Engineer: A histidine on a strand of the target lies amid the site, with nonpolar side chains around it. The target is a glyoxalase/bleomycin resistance/dioxygenase superfamily protein from Carnobacterium, and the design is a 94-residue minibinder.

Target sequence: MTVQLTTFLSMNGRAKEAISFYQEYLEAKVLFIKNYVELKEMDPTFEFIEAEANYIAHSVLEIGGGMLMVADEIMSANKKEIIGTNFSLCITGEVEEIKKMYAKLNTHPNVKIVIPLEPNIFGNAYGIVEDPFGITIQLVNEKQAKK

Starting binder: GESFYEKFLRLLEAERDKSSEKQRALIDEAEAAKQELEEAGASPAETYSSLMDFAFLVSLTFGPDFAPKLVSFLAENGLHAMVVFLQRYDARKR

In silico complex, binder last:
């Protein structure tokens, strides 16, 4: 199979804020980021309205071994922002990393706990939060078999 | 082995003889930028960002005749997020 899947999050003016949040709470590394002013510096024919000068045209984030694109462009066909999801991001990792990430997320006033982080028969940590931008995030530890 | 930045520069160098003065200047700038990154001990993220800047500038400067080669390079080296950006940028400008 030669296709690749990459998630693109549309933040409609909040992308800079979202990127900062993902850097702080999910340990994201920014590999690439350009706002509209920076794009016009590279291509003088690029046009935007002044109110959108700090909108993020494109960004590429790395979280662990995964990639995430974040930008402000609205992707819906009728240009209406839709907040809320029938999808979620799933972050799987070592138990101490997952616990640390959850604990930090739980300090943010606009993060909502959907399911508290708790162990189960499949792993030592599982929980669900909603981030300040309406993105559902599952935090998952997969229990490794002991010898 | 050969980094994807080194592969990128080799792709551009193959175009030099048939390139305009503006295009050759961009090739020279990309080569200088790579050397500066190496001398500074740049991080992988800084190197990625520099390569993406030049991929964008190349898309603008070398135009449609070179675009298939640029996209093939990006795709073959797993730089799919940049291909998405180039196509979204083009769609926005028409």
């Amino acid at each position: 199979m030669t296709v690749q899947l990459t998630t693109f999050l549309s933040m409609n003016g909040r992308a800079k804020e979202a990127i900062s949040f993902y850097q702080e709470y999910l340990e994201a590394k920014v590999l690439f980021i350009k706002n509209y002013v920076e794009l016009k510096e590279m291509d003088p024919t690029f046009e935007f309205i002044e109110a959108e000068a700090n909108y993020i045209a494109h960004s590429v984030l790395e979280i662990g071994g995964g990639m995430l694109m974040v930008a402000d462009e609205i992707m819906s066909a009728n240009k209406k922002e839709i907040i809320g999801t029938n999808f979620s991001l799933c972050i799987t990792g070592e138990v101490e990393e997952i616990k640390k990430m959850y604990a930090k997320l739980n300090t943010h006033p606009n993060v909502k706990i959907v399911i508290p982080l708790e162990p189960n028969i499949f792993g030592n940590a599982y929980g669900i939060v909603e981030d300040p931008f309406g993105i559902t995030i599952q935090l998952v530890n997969e229990k490794q078999a002991k010898k | 082995g050969e980094s994807f930045y080194e592969k990128f520069l080799r792709l551009l160098e193959a175009e030099r003889d048939k390139s305009s003065e503006k295009q050759r200047a961009l090739i020279d700038e990309a080569e200088a930028a790579k050397q500066e990154l190496e001398e500074a001990g740049a991080s992988p993220a800084e190197t990625y960002s520099s390569l993406m800047d030049f991929a964008f500038l190349v898309s603008l400067t070398f135009g449609p005749d070179f675009a298939p080669k640029l996209v093939s390079f990006l795709a073959e080296n797993g730089l799919h997020a940049m291909v998405v950006f180039l196509q979204r940028y083009d769609a926005r400008k028409r």

How do they meet?

Analyst: Every structure and outcome here is computed, and none reflects a measured affinity. Binder helix 5 lies against that histidine, target H58, and reaches target M69 and E73. Binder helix 3 covers target L31, F32, L39 and M42.

Engineer: Each step mutates the parent sequence, meaning the best binder so far. If it acquires M52E, which way does binding move?

Analyst: Sharply downward, the prediction says. M52, on binder helix 3, rests against target F32, and the variant has no reliable bound arrangement. A charged carboxylate is probably a poor substitute for methionine beside an aromatic ring. The parent sequence keeps M52.

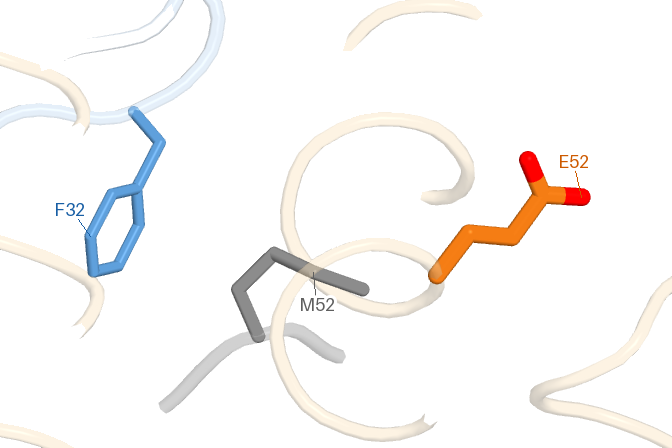
M52E is overlaid on the earlier design's pose near target F32, with the old side chain gray, the new one orange and the target's residues blue. Here and below, any dashes link polar atoms that lie close in one sampled model; some don't hold up in repeat predictions, and the text doesn't count them.

Engineer: Would V84N count as an affinity-maturing mutation?

Analyst: No, predicted affinity stays flat. Asparagine at this helix 5 position touches target M69 just as valine does, and binder F85 picks up target A57. A small polar residue seems tolerated here, but V84 stays.

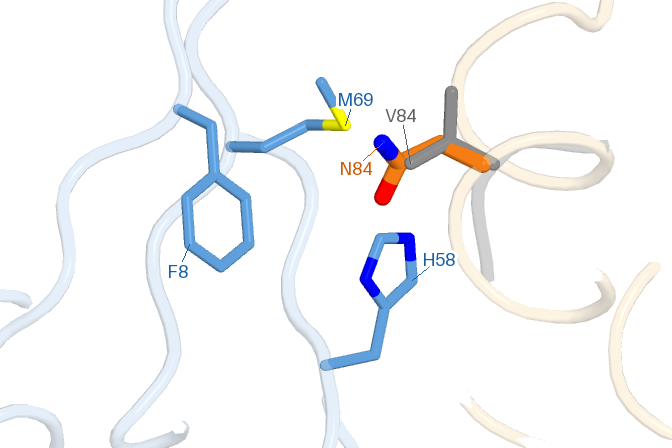
V84N is shown with target F8, H58 and M69.

Engineer: Up, down or flat: how do E21P and S49D together affect binding?

Analyst: Flat, as modelled. Binder position 21, in helix 2, has no lasting target contact with either residue. In helix 3, S49 only grazes target L31 and F32, whereas aspartate forms a salt bridge with target K34. Meanwhile binder F85 loses target L39, and binder R92 loses its hydrogen bond to the backbone of target E47. The gain and losses may cancel, and neither mutation is kept.

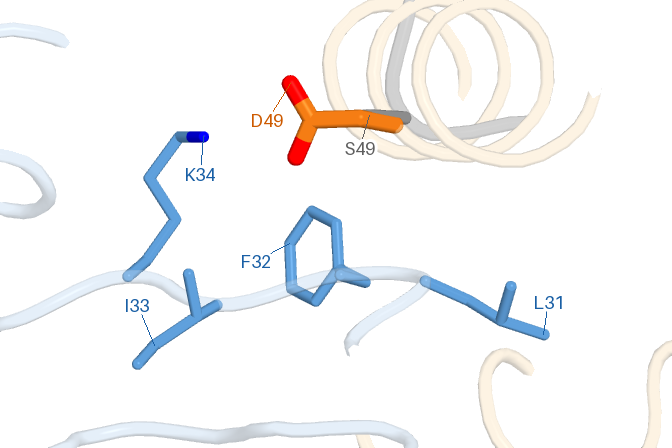
S49D is shown with target L31, F32, I33 and K34.

Engineer: What would you expect from A81L against this target?

Analyst: Expect roughly unchanged binding. A81, in binder helix 5, sits against target V60 and M69, and its backbone hydrogen-bonds to target H58. Leucine preserves all that and extends to target T6 and M67, with small shifts in contacts elsewhere. There appears to be room for a longer side chain, though added nonpolar bulk brings no clear benefit. Leucine is not adopted.

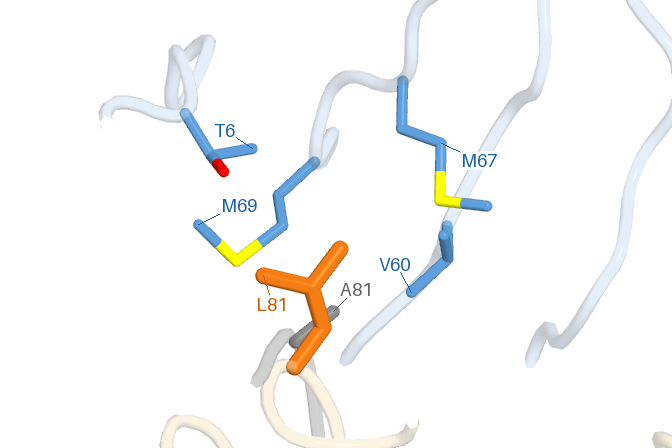
A81L is shown with target T6, V60, M67 and M69.

Engineer: Does binding rise after Y48A with R88Y?

Analyst: No, it is predicted to fall steeply, and the binder can no longer be placed with confidence. In the parent sequence, Y48 of helix 3 covers target L31 and F32. R88 of helix 5 leans on target F8, hydrogen-bonds to target H58 and the A57 backbone, and pairs with target E73. Alanine removes an aromatic surface and tyrosine removes a positive charge, so either could be responsible. Both are discarded.

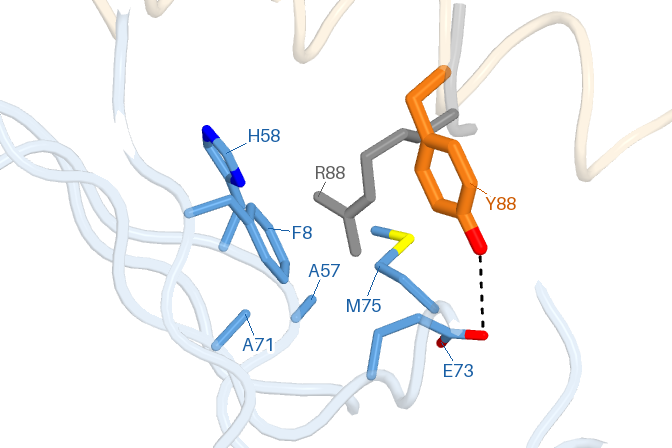
R88Y is shown with target F8, A57, H58, A71, E73 and M75.

Engineer: Suppose the parent sequence acquires F85T. Where does binding go?

Analyst: Probably nowhere; the prediction is flat. F85, in binder helix 5, touches target L39 and H58, while the shorter threonine reaches only H58. Binder A81 and R92 give up some contacts, and binder Y48 gains target V60. The ring seems dispensable in this setting, but with nothing gained overall, F85 remains.

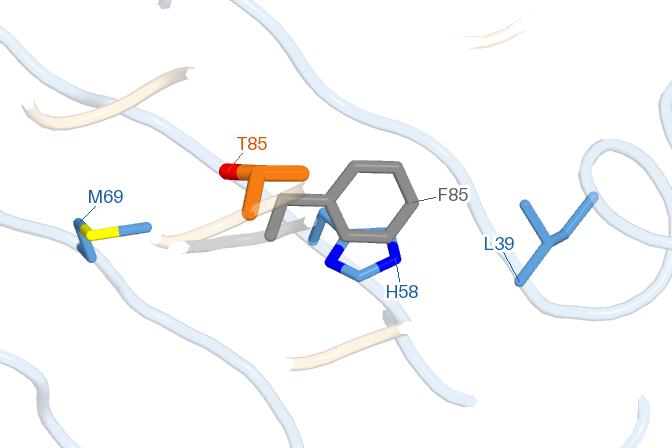
F85T is shown with target L39, H58 and M69.

Engineer: Would Y5F with Q87F be an affinity-maturing step?

Analyst: Yes, it matures predicted affinity. Neither binder position, 5 in helix 1 or 87 in helix 5, engages the target consistently before or after, so the contacts do not explain the gain. Both mutations add hydrophobic character and might help the binder's own packing, but their effects cannot be separated. Both enter the parent sequence.

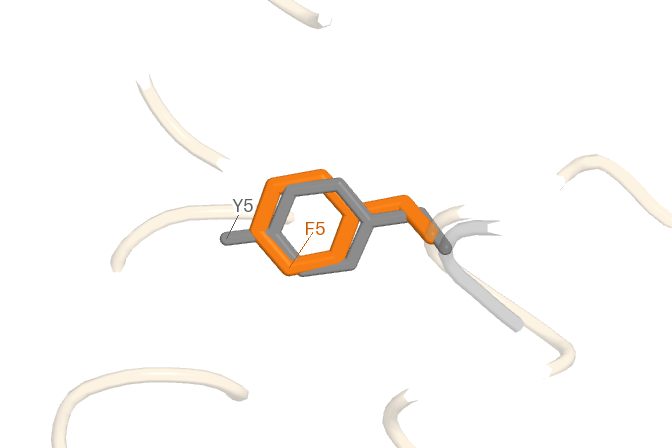
Y5F is shown, with no target residue near enough to draw.

Engineer: Up, down or flat for M52E on this new parent sequence?

Analyst: Down, in the prediction. This time a bound arrangement is available, and glutamate still touches target F32, while binder R88 loses its hydrogen bond to target H58. The penalty is smaller than before, but both backgrounds suggest that F32 prefers a nonpolar neighbour to a charged one. M52 stays.

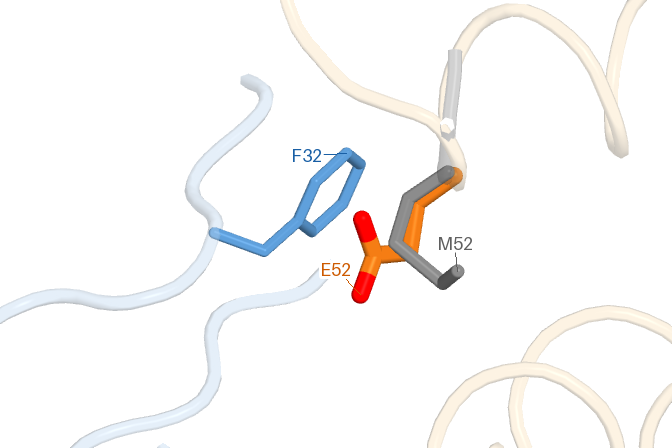
M52E is shown beside target F32.

Engineer: What should I expect if the binder takes A75R?

Analyst: Expect about the same binding. Neither alanine nor arginine at this helix 4 position holds a contact with the target, so the new charge presumably has no partner there. It is not carried forward.

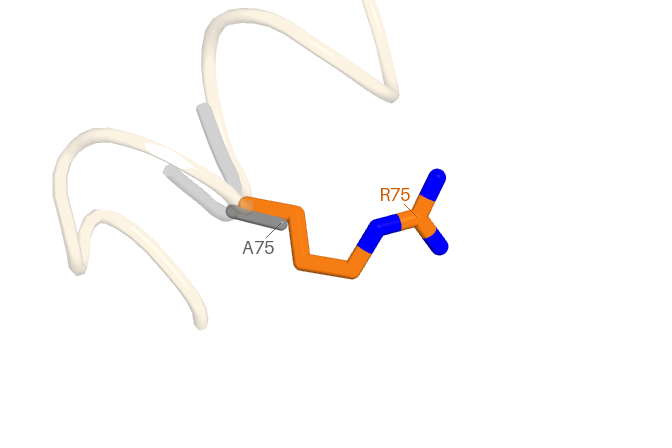
A75R is shown, with no target residue within drawing range.

Engineer: Determine whether binding rises after L60R.

Analyst: No, computed binding stays flat. L60, in binder helix 3, lies against target D43. Arginine keeps that contact and adds a salt bridge to it, but binder K93 loses its own bridge to the same aspartate. One positive group may simply replace another, and the minor contacts gained elsewhere make no clear difference. L60 is retained.

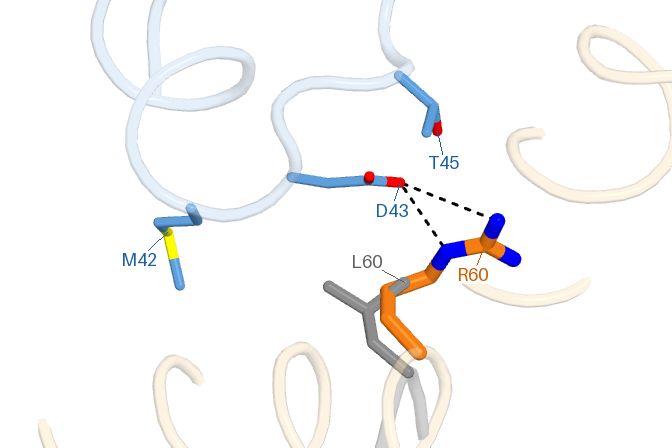
L60R is shown with target M42, D43 and T45.

Engineer: And if the parent sequence acquires L60Y instead, which direction?

Analyst: Downward, by prediction. Tyrosine still touches target D43, and it adds packing against target M42 and a hydrogen bond to that residue's backbone. These gains do not account for the decline. Perhaps a rigid ring fits less comfortably than leucine or flexible arginine. L60 stays again.

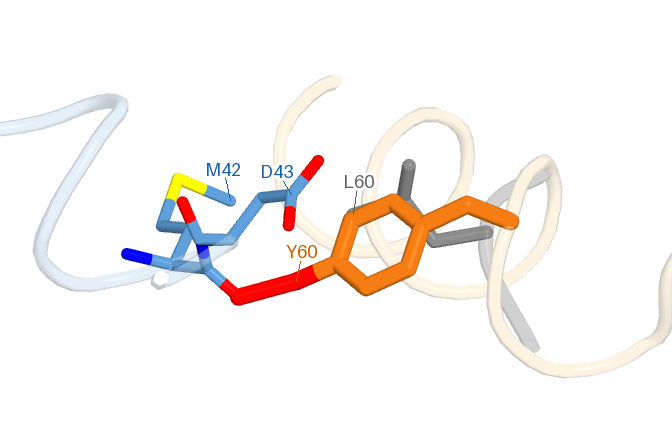
L60Y is shown with target M42 and D43.

Engineer: Would F85K with R88V mature affinity?

Analyst: No, it erodes predicted affinity severely, leaving no trustworthy model of the complex. Within helix 5, lysine puts a charge where phenylalanine meets target L39 and H58. Valine has neither the reach nor the polar groups that arginine offers target A57, H58 and E73. This step cannot divide the blame, and both are dropped.

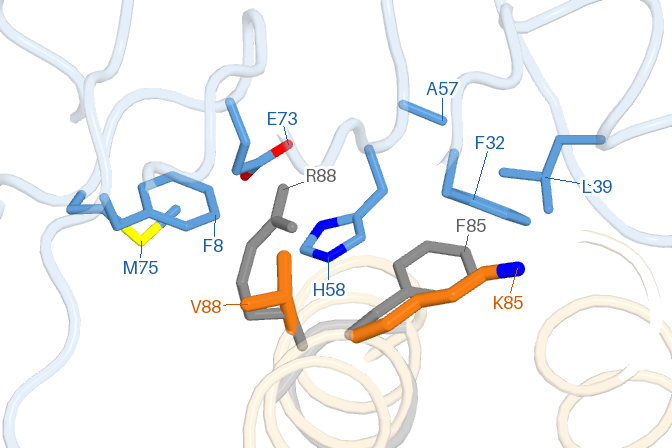
F85K and R88V are shown with target F8, F32, L39, A57, H58, E73 and M75.

Engineer: Up, down or flat for R88H alone?

Analyst: Down, as computed. Histidine rests against target E73 and M75, but it lacks arginine's salt bridge to E73, its hydrogen bonds to target A57 and H58, and its contact with target F8. Binder R92 now pairs with E73, apparently without making up the loss. This isolates binder position 88 and suggests that arginine's length and charged tip matter. R88 is kept.

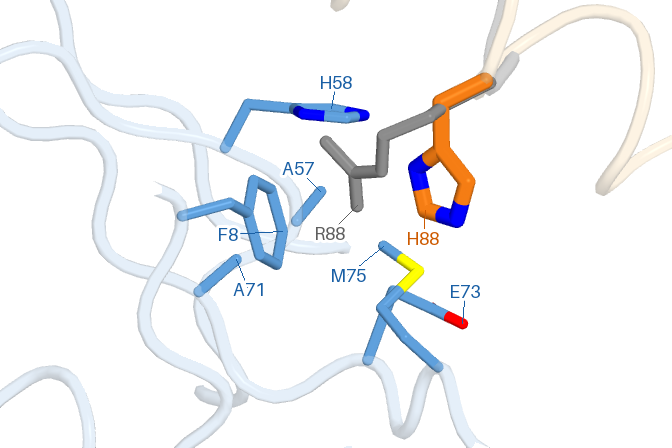
R88H is shown with target F8, A57, H58, A71, E73 and M75.

Engineer: What would you expect with A81E?

Analyst: Expect stronger binding, probably. Glutamate keeps alanine's backbone hydrogen bond to target H58 and its packing against target V60 and M69. It also reaches target M67 and hydrogen-bonds to target T6, while binder F85 gains target F32. Leucine reaches the same residues without a gain, albeit in an earlier parent sequence, so the polar tip is the likely advantage. E81 is carried forward.

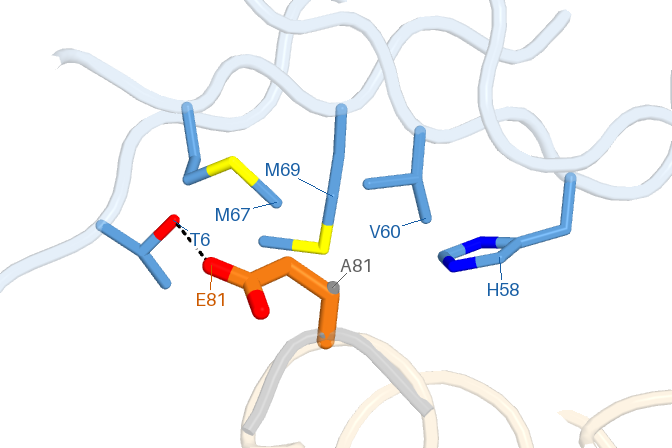
A81E is shown with target T6, H58, V60, M67 and M69.

Engineer: Does binding rise after E81V?

Analyst: No, modelled binding falls. Valine retains the backbone bond to target H58 and the packing against target V60, M67 and M69, but its side chain cannot hydrogen-bond to target T6. That supports the inference that glutamate's advantage comes from this bond. E81 stays.

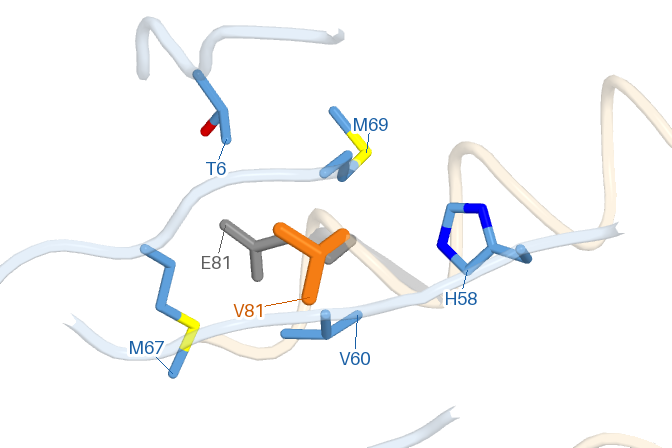
E81V is shown with target T6, H58, V60, M67 and M69.

Engineer: If the parent sequence acquires A91R, which way does binding move?

Analyst: Upward, according to the prediction. This helix 5 position makes no persistent target contact as alanine or arginine. Nearby, binder K93 gains packing against target T45, which hardly settles the cause. Longer-range attraction to the target's acidic residues is one possibility. R91 joins the parent sequence.

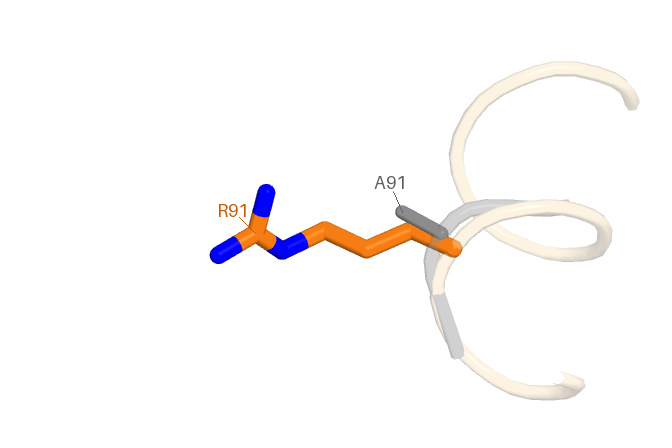
A91R is shown, with no target residue close enough to appear.

Engineer: Which design is best overall?

Analyst: The one carrying Y5F, A81E, Q87F and A91R. It is predicted to bind far better than the starting binder, with a confidently modelled interface.

Final binder: GESFFEKFLRLLEAERDKSSEKQRALIDEAEAAKQELEEAGASPAETYSSLMDFAFLVSLTFGPDFAPKLVSFLAENGLHEMVVFLFRYDRRKR

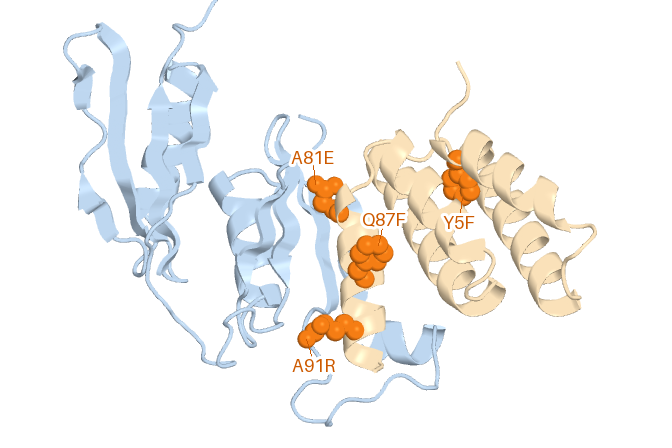
The whole final complex is shown with the target pale blue, the binder pale orange and the side chains that differ from the start as orange spheres.

Engineer: So what does this target want from a binder?

Analyst: The predictions favor nonpolar packing from helices 3 and 5, joined by well-placed polar groups. On the binder, that means methionine at 52 against target F32, arginine at 88 spanning target H58 and E73, and glutamate at 81, lying along target V60, M67 and M69 while bonding to target T6. Binder Y48, D53, F56, Y89, R92 and K93 supply further aromatic and charged contacts, though none is mutated alone. The F5 and F87 pair and R91 are also favored, without steady contacts of their own.

Binder position 84 tolerates asparagine, 85 threonine and 60 arginine. The predictions argue against glutamate at 52, tyrosine at 60, valine in place of E81, and replacing R88. They also caution against judging a mutation by added contacts alone, since a new salt bridge or hydrogen bond can leave predicted binding flat or weaker.